# Recognizing a Helical Surface on a PIN Domain: A Nanobody Case Study

The target is a PIN domain-containing protein from Actinomycetota; domains of this family are often nucleases. The binder is a nanobody, and both chains are numbered sequentially.

Target sequence: MITTAIDSNILIDILFNDQEFAADSAAALTSSSMQGAVVICSVVIAEVAGYFPQAEAAQKFFSGIDAGITALDTKGAISAGQIWRHRSQKDRTRILPDYIVAAHAVEFADRLLTRDAGFTRMNVPGLVVVSPESLLA

Starting nanobody: QVQLVQSGGGLVQAGGSLRLSCAASVRTFSLYSMGWYRQAPGKQRELVADITIVGYTNYADSGKGRFTISRDNAKNTVYLQMNRLKPEDTAVYYCHALKQLGGRVEAWGQGTQVTVSS

A model of the two together, with the target as the first chain:
């Protein structure tokens, strides 16, 4: 049983039926739900929900995923803020929400599913990053 | 599992308009990307327009500016408004539904003939 946290870009690929990525992102999400639990951070939920014209439509979308634990606790949030404060010069464009997503994945999941390879460079202790390509290989 | 019931085709003179409709037999219609394809005799089926679950639209060059895709999630229906029709728009038009969330489901309508006379 493997618990997988889902980053926004996986869901956004599905929302827009992205010609390049949607099929792999959808397959990776399905594979993750067959291997164990799926969790989605509330930051990701907020970002994705913002694409829907109505809250009801967003709620239906997330109900279809059967995702668990959505909020980061105080301990995880403090950790995210400290790692963000000490981020390297190369990571200066990384915004705090990305560190919250990473910290949530470390606390509540075994891995983070994302197409953003930059998560590996953020130096978040304990973060395991998988892409749709690597998960499906 | 998904049944797509198409309506609205027929014979029209060049320069005229038609509106195609496609009603879906699902409770989760809002989770489907919907589209319209067409196939003329002896040609491959080609995309005309599609619309995502968030309402973003895409159009093939052949109908861009003349055709409008829309959806009504309350009625489980997708529409194709076709204006300024040309004889080269003559084809069988197919409704297409795709849901990727929760396992891939794909379905096609039976087709609707559109004939544009000069």
């Amino acid at each position: 049983m493997i618990t997988t946290a889902i980053d926004s870009n996986i869901l956004i690929d599905i929302l827009f039926n992205d010609q390049e990525f949607a099929a792999d992102s959808a397959a990776a999400l399905t594979s993750s739900s067959m291997q164990g639990a799926v969790v989605i951070c509330s930051v990701v939920i907020a970002e994705v929900a913002g694409y829907f014209p109505q809250a009801e439509a967003a709620q239906k979308f997330f109900s279809g995923i059967d995702a668990g634990i959505t909020a980061l606790d105080t301990k995880g949030a403090i950790s995210a803020g400290q790692i963000w404060r000490h981020r390297s010069q190369k990571d200066r464009t990384r915004i705090l929400p990305d560190y919250i997503v990473a910290a949530h994945a470390v606390e509540f999941a075994d891995r983070l599913l994302t197409r953003d390879a930059g998560f590996t460079r953020m130096n978040v202790p304990g973060l395991v990053v998988v892409s749709p390509e690597s998960l499906l290989a | 599992q998904v049944q797509l019931v198409q309506s609205g085709g027929g014979l029209v003179q060049a320069g005229g308009s038609l509106r195609l409709s496609c009603a879906a037999s699902v409770r989760t219609f809002s989770l489907y990307s919907m589209g319209w394809y067409r196939q003329a005799p002896g040609k491959q089926r080609e995309l005309v327009a599609d619309i995502t679950i968030v309402g973003y639209t895409n159009y093939a060059d052949s109908g861009k500016g003349r055709f409008t895709i829309s959806r009504d999630n309350a009625k489980n229906t997708v529409y194709l408004q076709m204006n300024r029709l040309k004889p080269e728009d003559t084809a069988v038009y197919y409704c297409h539904a795709l849901k990727q969330l929760g396992g891939r489901v794909e379905a096609w309508g039976q087709g609707t003939q559109v004939t544009v006379s000069s």

Structures and outcomes alike are computed, not measured: each effect comes from comparing the interface scores a structure prediction model gives to two designs. Whether any of these designs really binds is unknown.

The site is mostly helical. Target residues I14, L15, F16, A22, A23, A26 and F61 offer a largely nonpolar surface, while N17, K60 and the backbone near G64 add polarity and charge. In the starting model, binder L31 (CDR1) rests on target F61. In CDR2, T52 and Y56 contact F16, I53 covers L15 and F61, and V54 reaches L15, F16, Y51 and F52. In CDR3, Q100 hydrogen-bonds to N17 and touches A22, and L101 meets F61, G64 and I65. Each design below alters the running best, the strongest predicted binder so far.

## L31N

As a result of L31N in CDR1, predicted affinity decreases by a large margin, and the running best stays unchanged. Leucine sits against target F61; the model cannot place the asparagine variant reliably, so its contacts cannot be read. A small polar side chain is probably a poor replacement for a nonpolar one facing an aromatic ring.

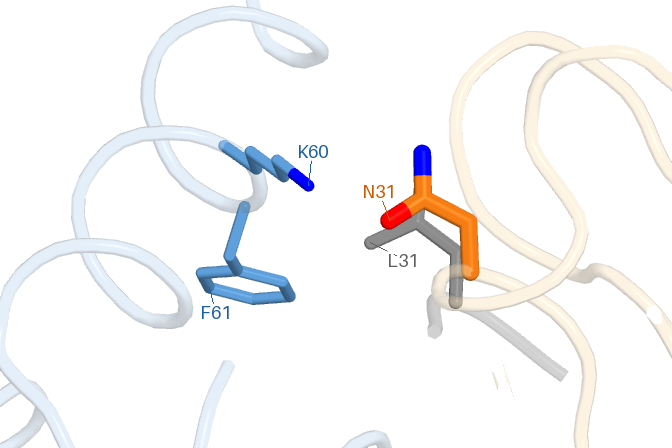
Close-up of L31N, with the old side chain in gray, the new one in orange and target residues K60 and F61 in blue. Here and below, any dashes link polar atoms that lie close in one sampled model; the text counts only contacts that most of the models share.

## L31W + S33K + L101F

After L31W, S33K and L101F, the predicted affinity for the target is far lower, and none is kept. L31 and L101 both contact target F61, and L101 also meets G64 and I65; S33 only grazes N17. No trustworthy arrangement emerges for the variant. Two larger aromatic side chains and a new positive charge may be hard to fit together, but the three effects cannot be separated.

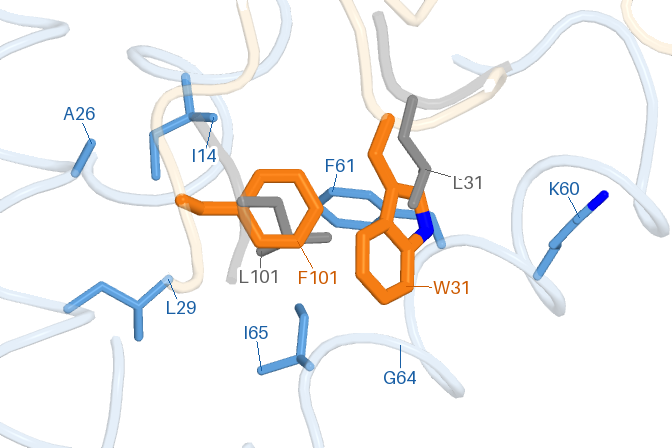
Close-up of L31W and L101F beside target residues I14, A26, L29, K60, F61, G64 and I65.

## S30Y + T52Y + V54W

For the binder carrying S30Y, T52Y and V54W, association with the target is predicted to be strongly disfavored relative to the running best, which carries on as before. S30 makes only slight contact with target K60, but T52 lies on F16, and V54 is surrounded by L15, F16, Y51 and F52. The variant's pose is too uncertain to interpret. Added bulk in CDR2 is a plausible cause, though the design does not isolate it.

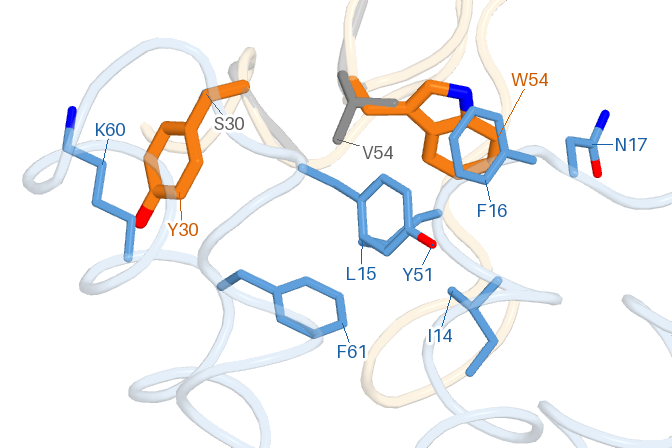
Close-up of S30Y and V54W, laid onto the earlier design's pose, with target residues I14, L15, F16, N17, Y51, K60 and F61.

## G55D + G102V

It is binding to the target that is assessed for the G55D + G102V variant; it is predicted to bind more strongly than the running best, and replaces it. Neither glycine has a steady target contact. D55 (CDR2) gains a marginal one with P53, while V102 (CDR3) settles against L29 and I65. Elsewhere, the T52 side chain gains a hydrogen bond to the backbone of target L15, and the backbone of G103 gains one to target T30. Valine's added nonpolar surface probably helps, but the pair is tested only together.

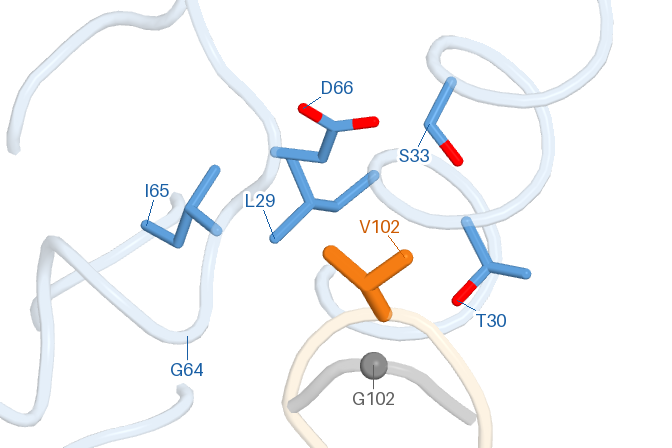
Close-up of G102V near target residues L29, T30, S33, G64, I65 and D66.

## Q100W

As a result of Q100W in CDR3, predicted affinity increases, and tryptophan is carried forward. Glutamine touches target A26 and hydrogen-bonds to N17. Tryptophan keeps that hydrogen bond and spreads over I14, A22, A23 and A26. Its neighbors shift: L101 gains I14, A26 and L29 but loses G64, and V102 loses L29 and I65. Since this substitution stands alone, the gain belongs to it, probably through the large aromatic surface it lays over small nonpolar residues.

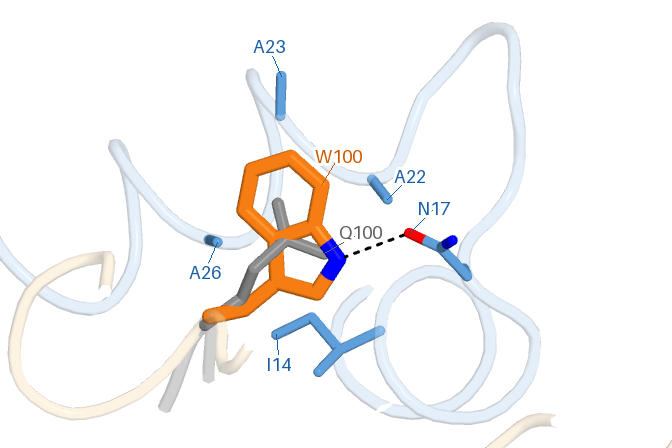
Close-up of Q100W with target residues I14, N17, A22, A23 and A26.

## L101H

After L101H in CDR3, the affinity for the target is predicted to be lower, and leucine is retained. Leucine touches target I14, A26, L29, F61 and I65; histidine keeps only F61. A more polar ring is likely a weaker partner for this nonpolar group.

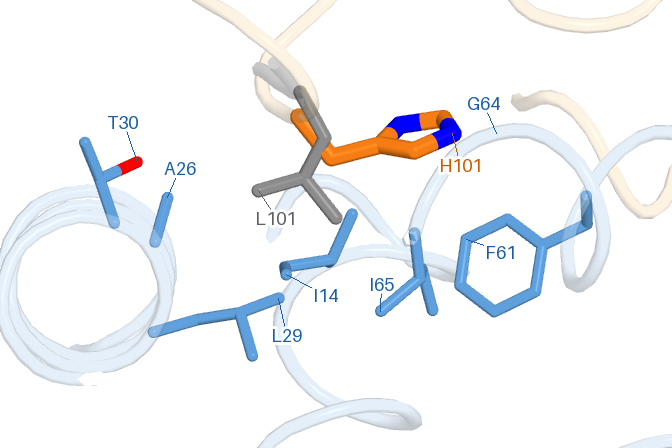
Close-up of L101H with target residues I14, A26, L29, T30, F61, G64 and I65.

## S33N + L101I

For the binder carrying S33N and L101I, association with the target is predicted to be favored over the running best, and both substitutions are adopted. In CDR1, S33 hydrogen-bonds to target N17; N33 packs against the same residue without that bond. In CDR3, I101 keeps I14 and F61 but gives up A26, L29 and I65, while V102 gains G64. Isoleucine at least preserves nonpolar character at 101, but the contacts do not clearly explain the gain.

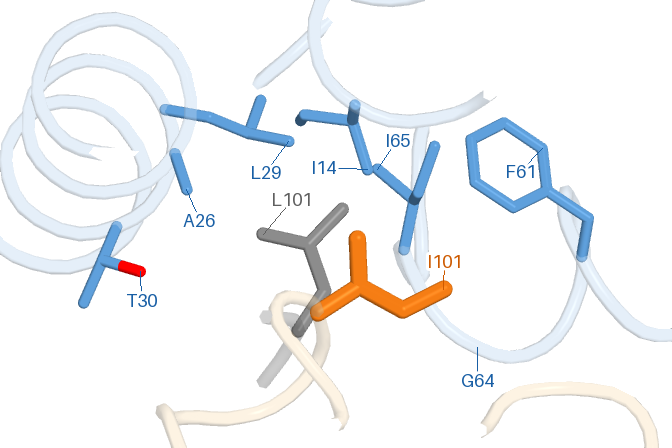
Close-up of L101I with target residues I14, A26, L29, T30, F61, G64 and I65.

## L31A + I53R

It is binding to the target that is assessed for the L31A + I53R variant; it is predicted to bind far less strongly than the running best, so L31 and I53 remain. A31 loses target F61. R53 still lies on L15 and F61, but T52 loses its hydrogen bond to the L15 backbone and V54 loses Y51. Trimming one nonpolar side chain and placing a charge at another nonpolar contact may both hurt.

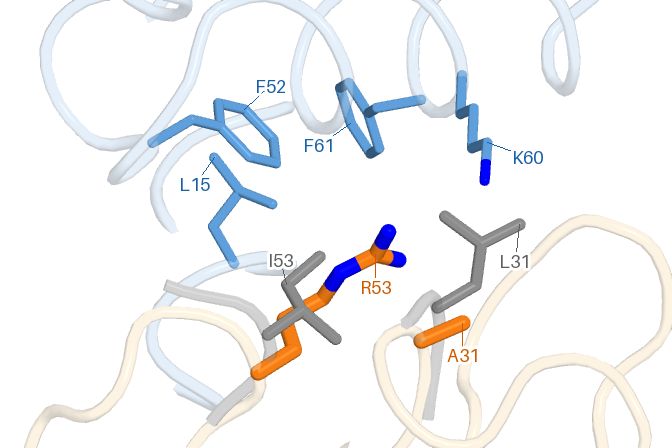
Close-up of L31A and I53R with target residues L15, F52, K60 and F61.

## S30Y + L31Y + V54I

As a result of S30Y, L31Y and V54I, predicted affinity increases, and all three enter the running best. Y30 now packs against target K60, which S30 hardly reached. Y31 gives up F61 but contacts K60, and its side chain hydrogen-bonds to the backbone of K60 and G64. I54 keeps V54's contacts with L15, F16, Y51 and F52. The tyrosines' combination of aromatic surface and polar hydroxyl probably suits this edge, though no single substitution can claim the gain.

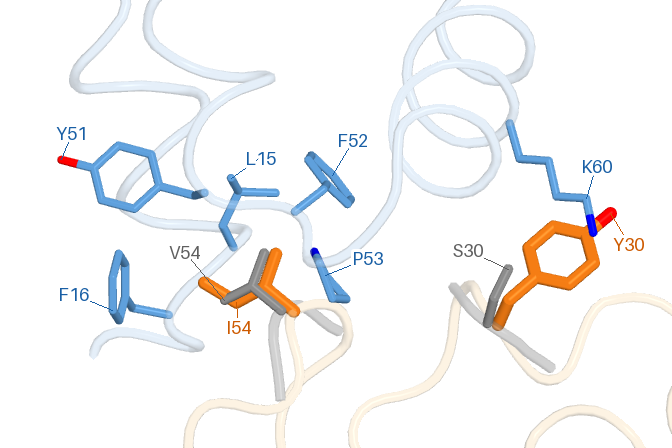
Close-up of S30Y and V54I with target residues L15, F16, Y51, F52, P53 and K60.

## Y30E + Y31W + I53A

After Y30E, Y31W and I53A, the predicted affinity for the target is far lower, and the running best stands. E30 forms a salt bridge with target K60, yet this does not rescue the design. W31 packs on K60 and G64 without Y31's hydrogen bonds, A53 loses L15 and F61, and T52 loses its bond to the L15 backbone. The lost nonpolar and hydrogen-bonding contacts probably outweigh the added charge pairing.

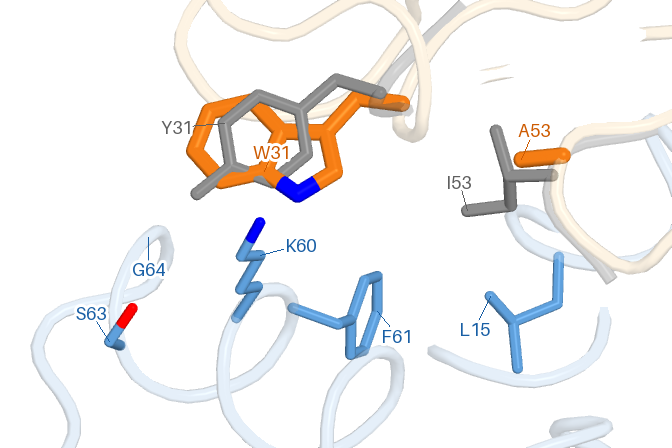
Close-up of Y31W and I53A with target residues L15, K60, F61, S63 and G64.

## Y31P + D55G + W100F

For the binder carrying Y31P, D55G and W100F, association with the target is predicted to be strongly disfavored relative to the running best, and none is kept. Y31 bonds to the backbone of target K60 and G64, D55 brushes P53, and W100 covers I14, A22, A23 and A26 while bonding to N17. The variant's placement is unreliable. Proline and phenylalanine both lack the hydrogen-bonding groups of the side chains they replace, a likely but unisolated cost.

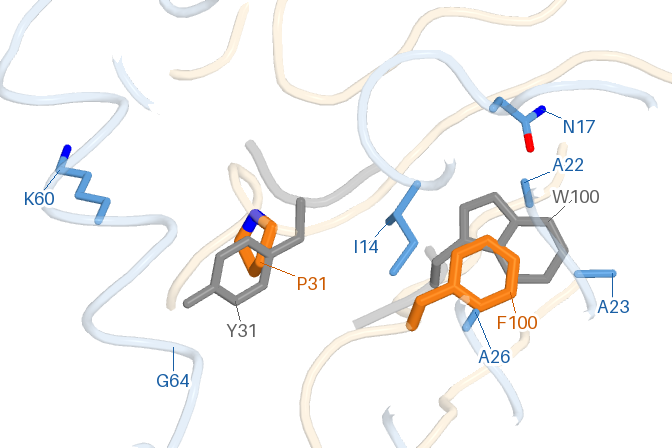
Close-up of Y31P and W100F with target residues I14, N17, A22, A23, A26, K60 and G64.

## I54L + Y56F

It is binding to the target that is assessed for the I54L + Y56F variant; it is predicted to bind far less strongly than the running best, which is unchanged. L54 retains target L15, F16, Y51 and F52, and F56 retains F16. Nearby, Y31 loses its packing on K60, and T52 its bond to the L15 backbone. These indirect losses may contribute, but the direct contacts do not account for so large a drop.

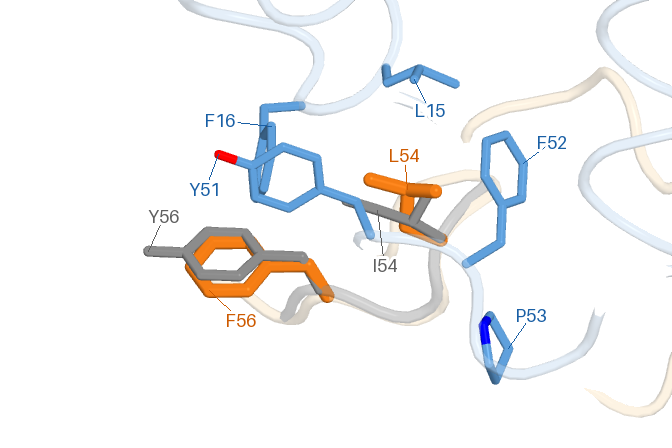
Close-up of I54L and Y56F with target residues L15, F16, Y51, F52 and P53.

## Y31P + I54V

As a result of Y31P and I54V, predicted affinity decreases by a large margin, and neither is adopted. V54 preserves all four of I54's target contacts, whereas P31 has no steady contact and loses the hydrogen bonds to the K60 and G64 backbone. The loss at 31 is the likelier cause, though the pair leaves this open.

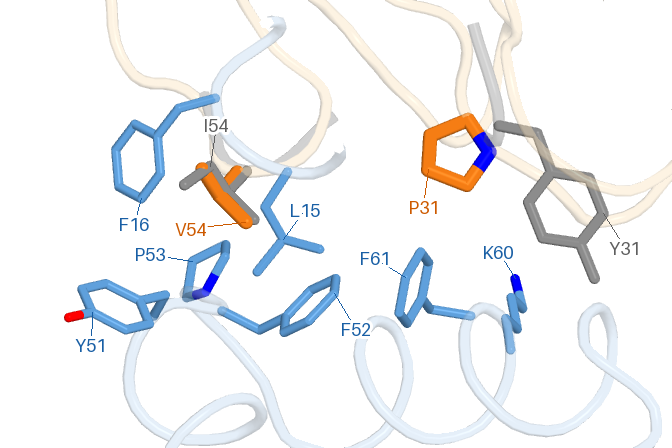
Close-up of Y31P and I54V with target residues L15, F16, Y51, F52, P53, K60 and F61.

## I53Q + L98T

After I53Q and L98T, the affinity for the target is predicted to be lower, and both original residues stay. Q53 keeps target L15 but loses F61, and I101 loses I14. At 98, in CDR3, either residue only skims N17. A polar side chain at 53 probably suits its nonpolar neighbors less well.

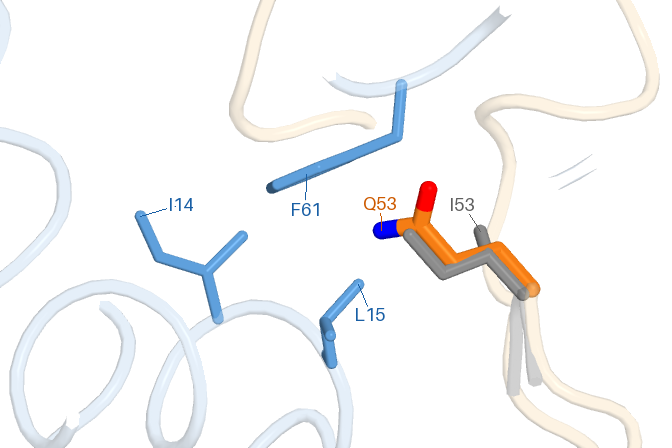
Close-up of I53Q with target residues I14, L15 and F61.

## Y30R + T52S + Y56R

For the binder carrying Y30R, T52S and Y56R, association with the target is predicted to be disfavored relative to the running best, which remains in place. R30 makes only slight contact with target A57 and K60, where like charges probably fit poorly. S52 keeps both F16 and the hydrogen bond to the L15 backbone, and R56 still packs on F16. Y31 loses its bond to the G64 backbone, and I101 loses I14.

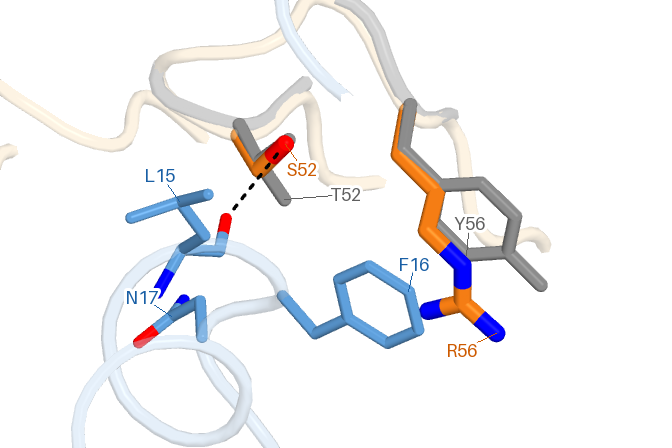
Close-up of T52S and Y56R with target residues L15, F16 and N17.

## The overall best

The best design is the one formed when S30Y, L31Y and V54I join G55D, G102V, Q100W, S33N and L101I. It is predicted to bind far more strongly than the starting nanobody, and its modelled interface is confident.

Final nanobody: QVQLVQSGGGLVQAGGSLRLSCAASVRTFYYYNMGWYRQAPGKQRELVADITIIDYTNYADSGKGRFTISRDNAKNTVYLQMNRLKPEDTAVYYCHALKWIVGRVEAWGQGTQVTVSS

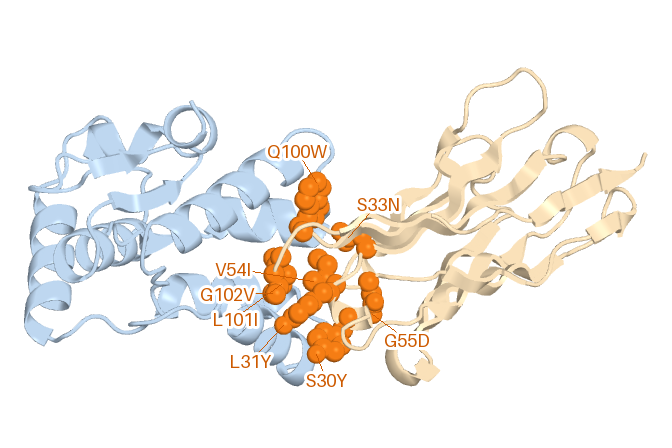
The whole final complex, with the target in pale blue, the binder in pale orange and the side chains that differ from the start as orange spheres.

## What this target wants from a binder

The predictions most clearly favor tryptophan at binder position 100: tested alone, it improves on glutamine by covering the target's I14 and alanine patch while keeping a hydrogen bond to N17. At 101 they favor a nonpolar side chain; histidine alone weakens the design, while isoleucine appears in a stronger one alongside S33N.

CDR2 supplies the other nonpolar center. Isoleucine at 53 suits target L15 and F61, and its replacement by arginine, alanine or glutamine always accompanies a weaker prediction, though never alone. Isoleucine at 54 fits among L15, F16, Y51 and F52, but its advantage over valine or leucine is not isolated. T52 and Y56 are best kept, with the same caution.

In CDR1, tyrosine at 31 appears to suit the K60 and G64 edge, combining packing with hydrogen bonds to the backbone. Tyrosine at 30 packs on K60; neither glutamate, despite its salt bridge, nor arginine appears in an improved design. Asparagine at 33 and the pair D55 and V102 belong to improved combinations, so their separate value is unknown.

What the predictions advise against is proline at 31, polar or charged replacements at 53, and the loss of nonpolar character at 101. They also warn that retained contacts do not guarantee retained affinity.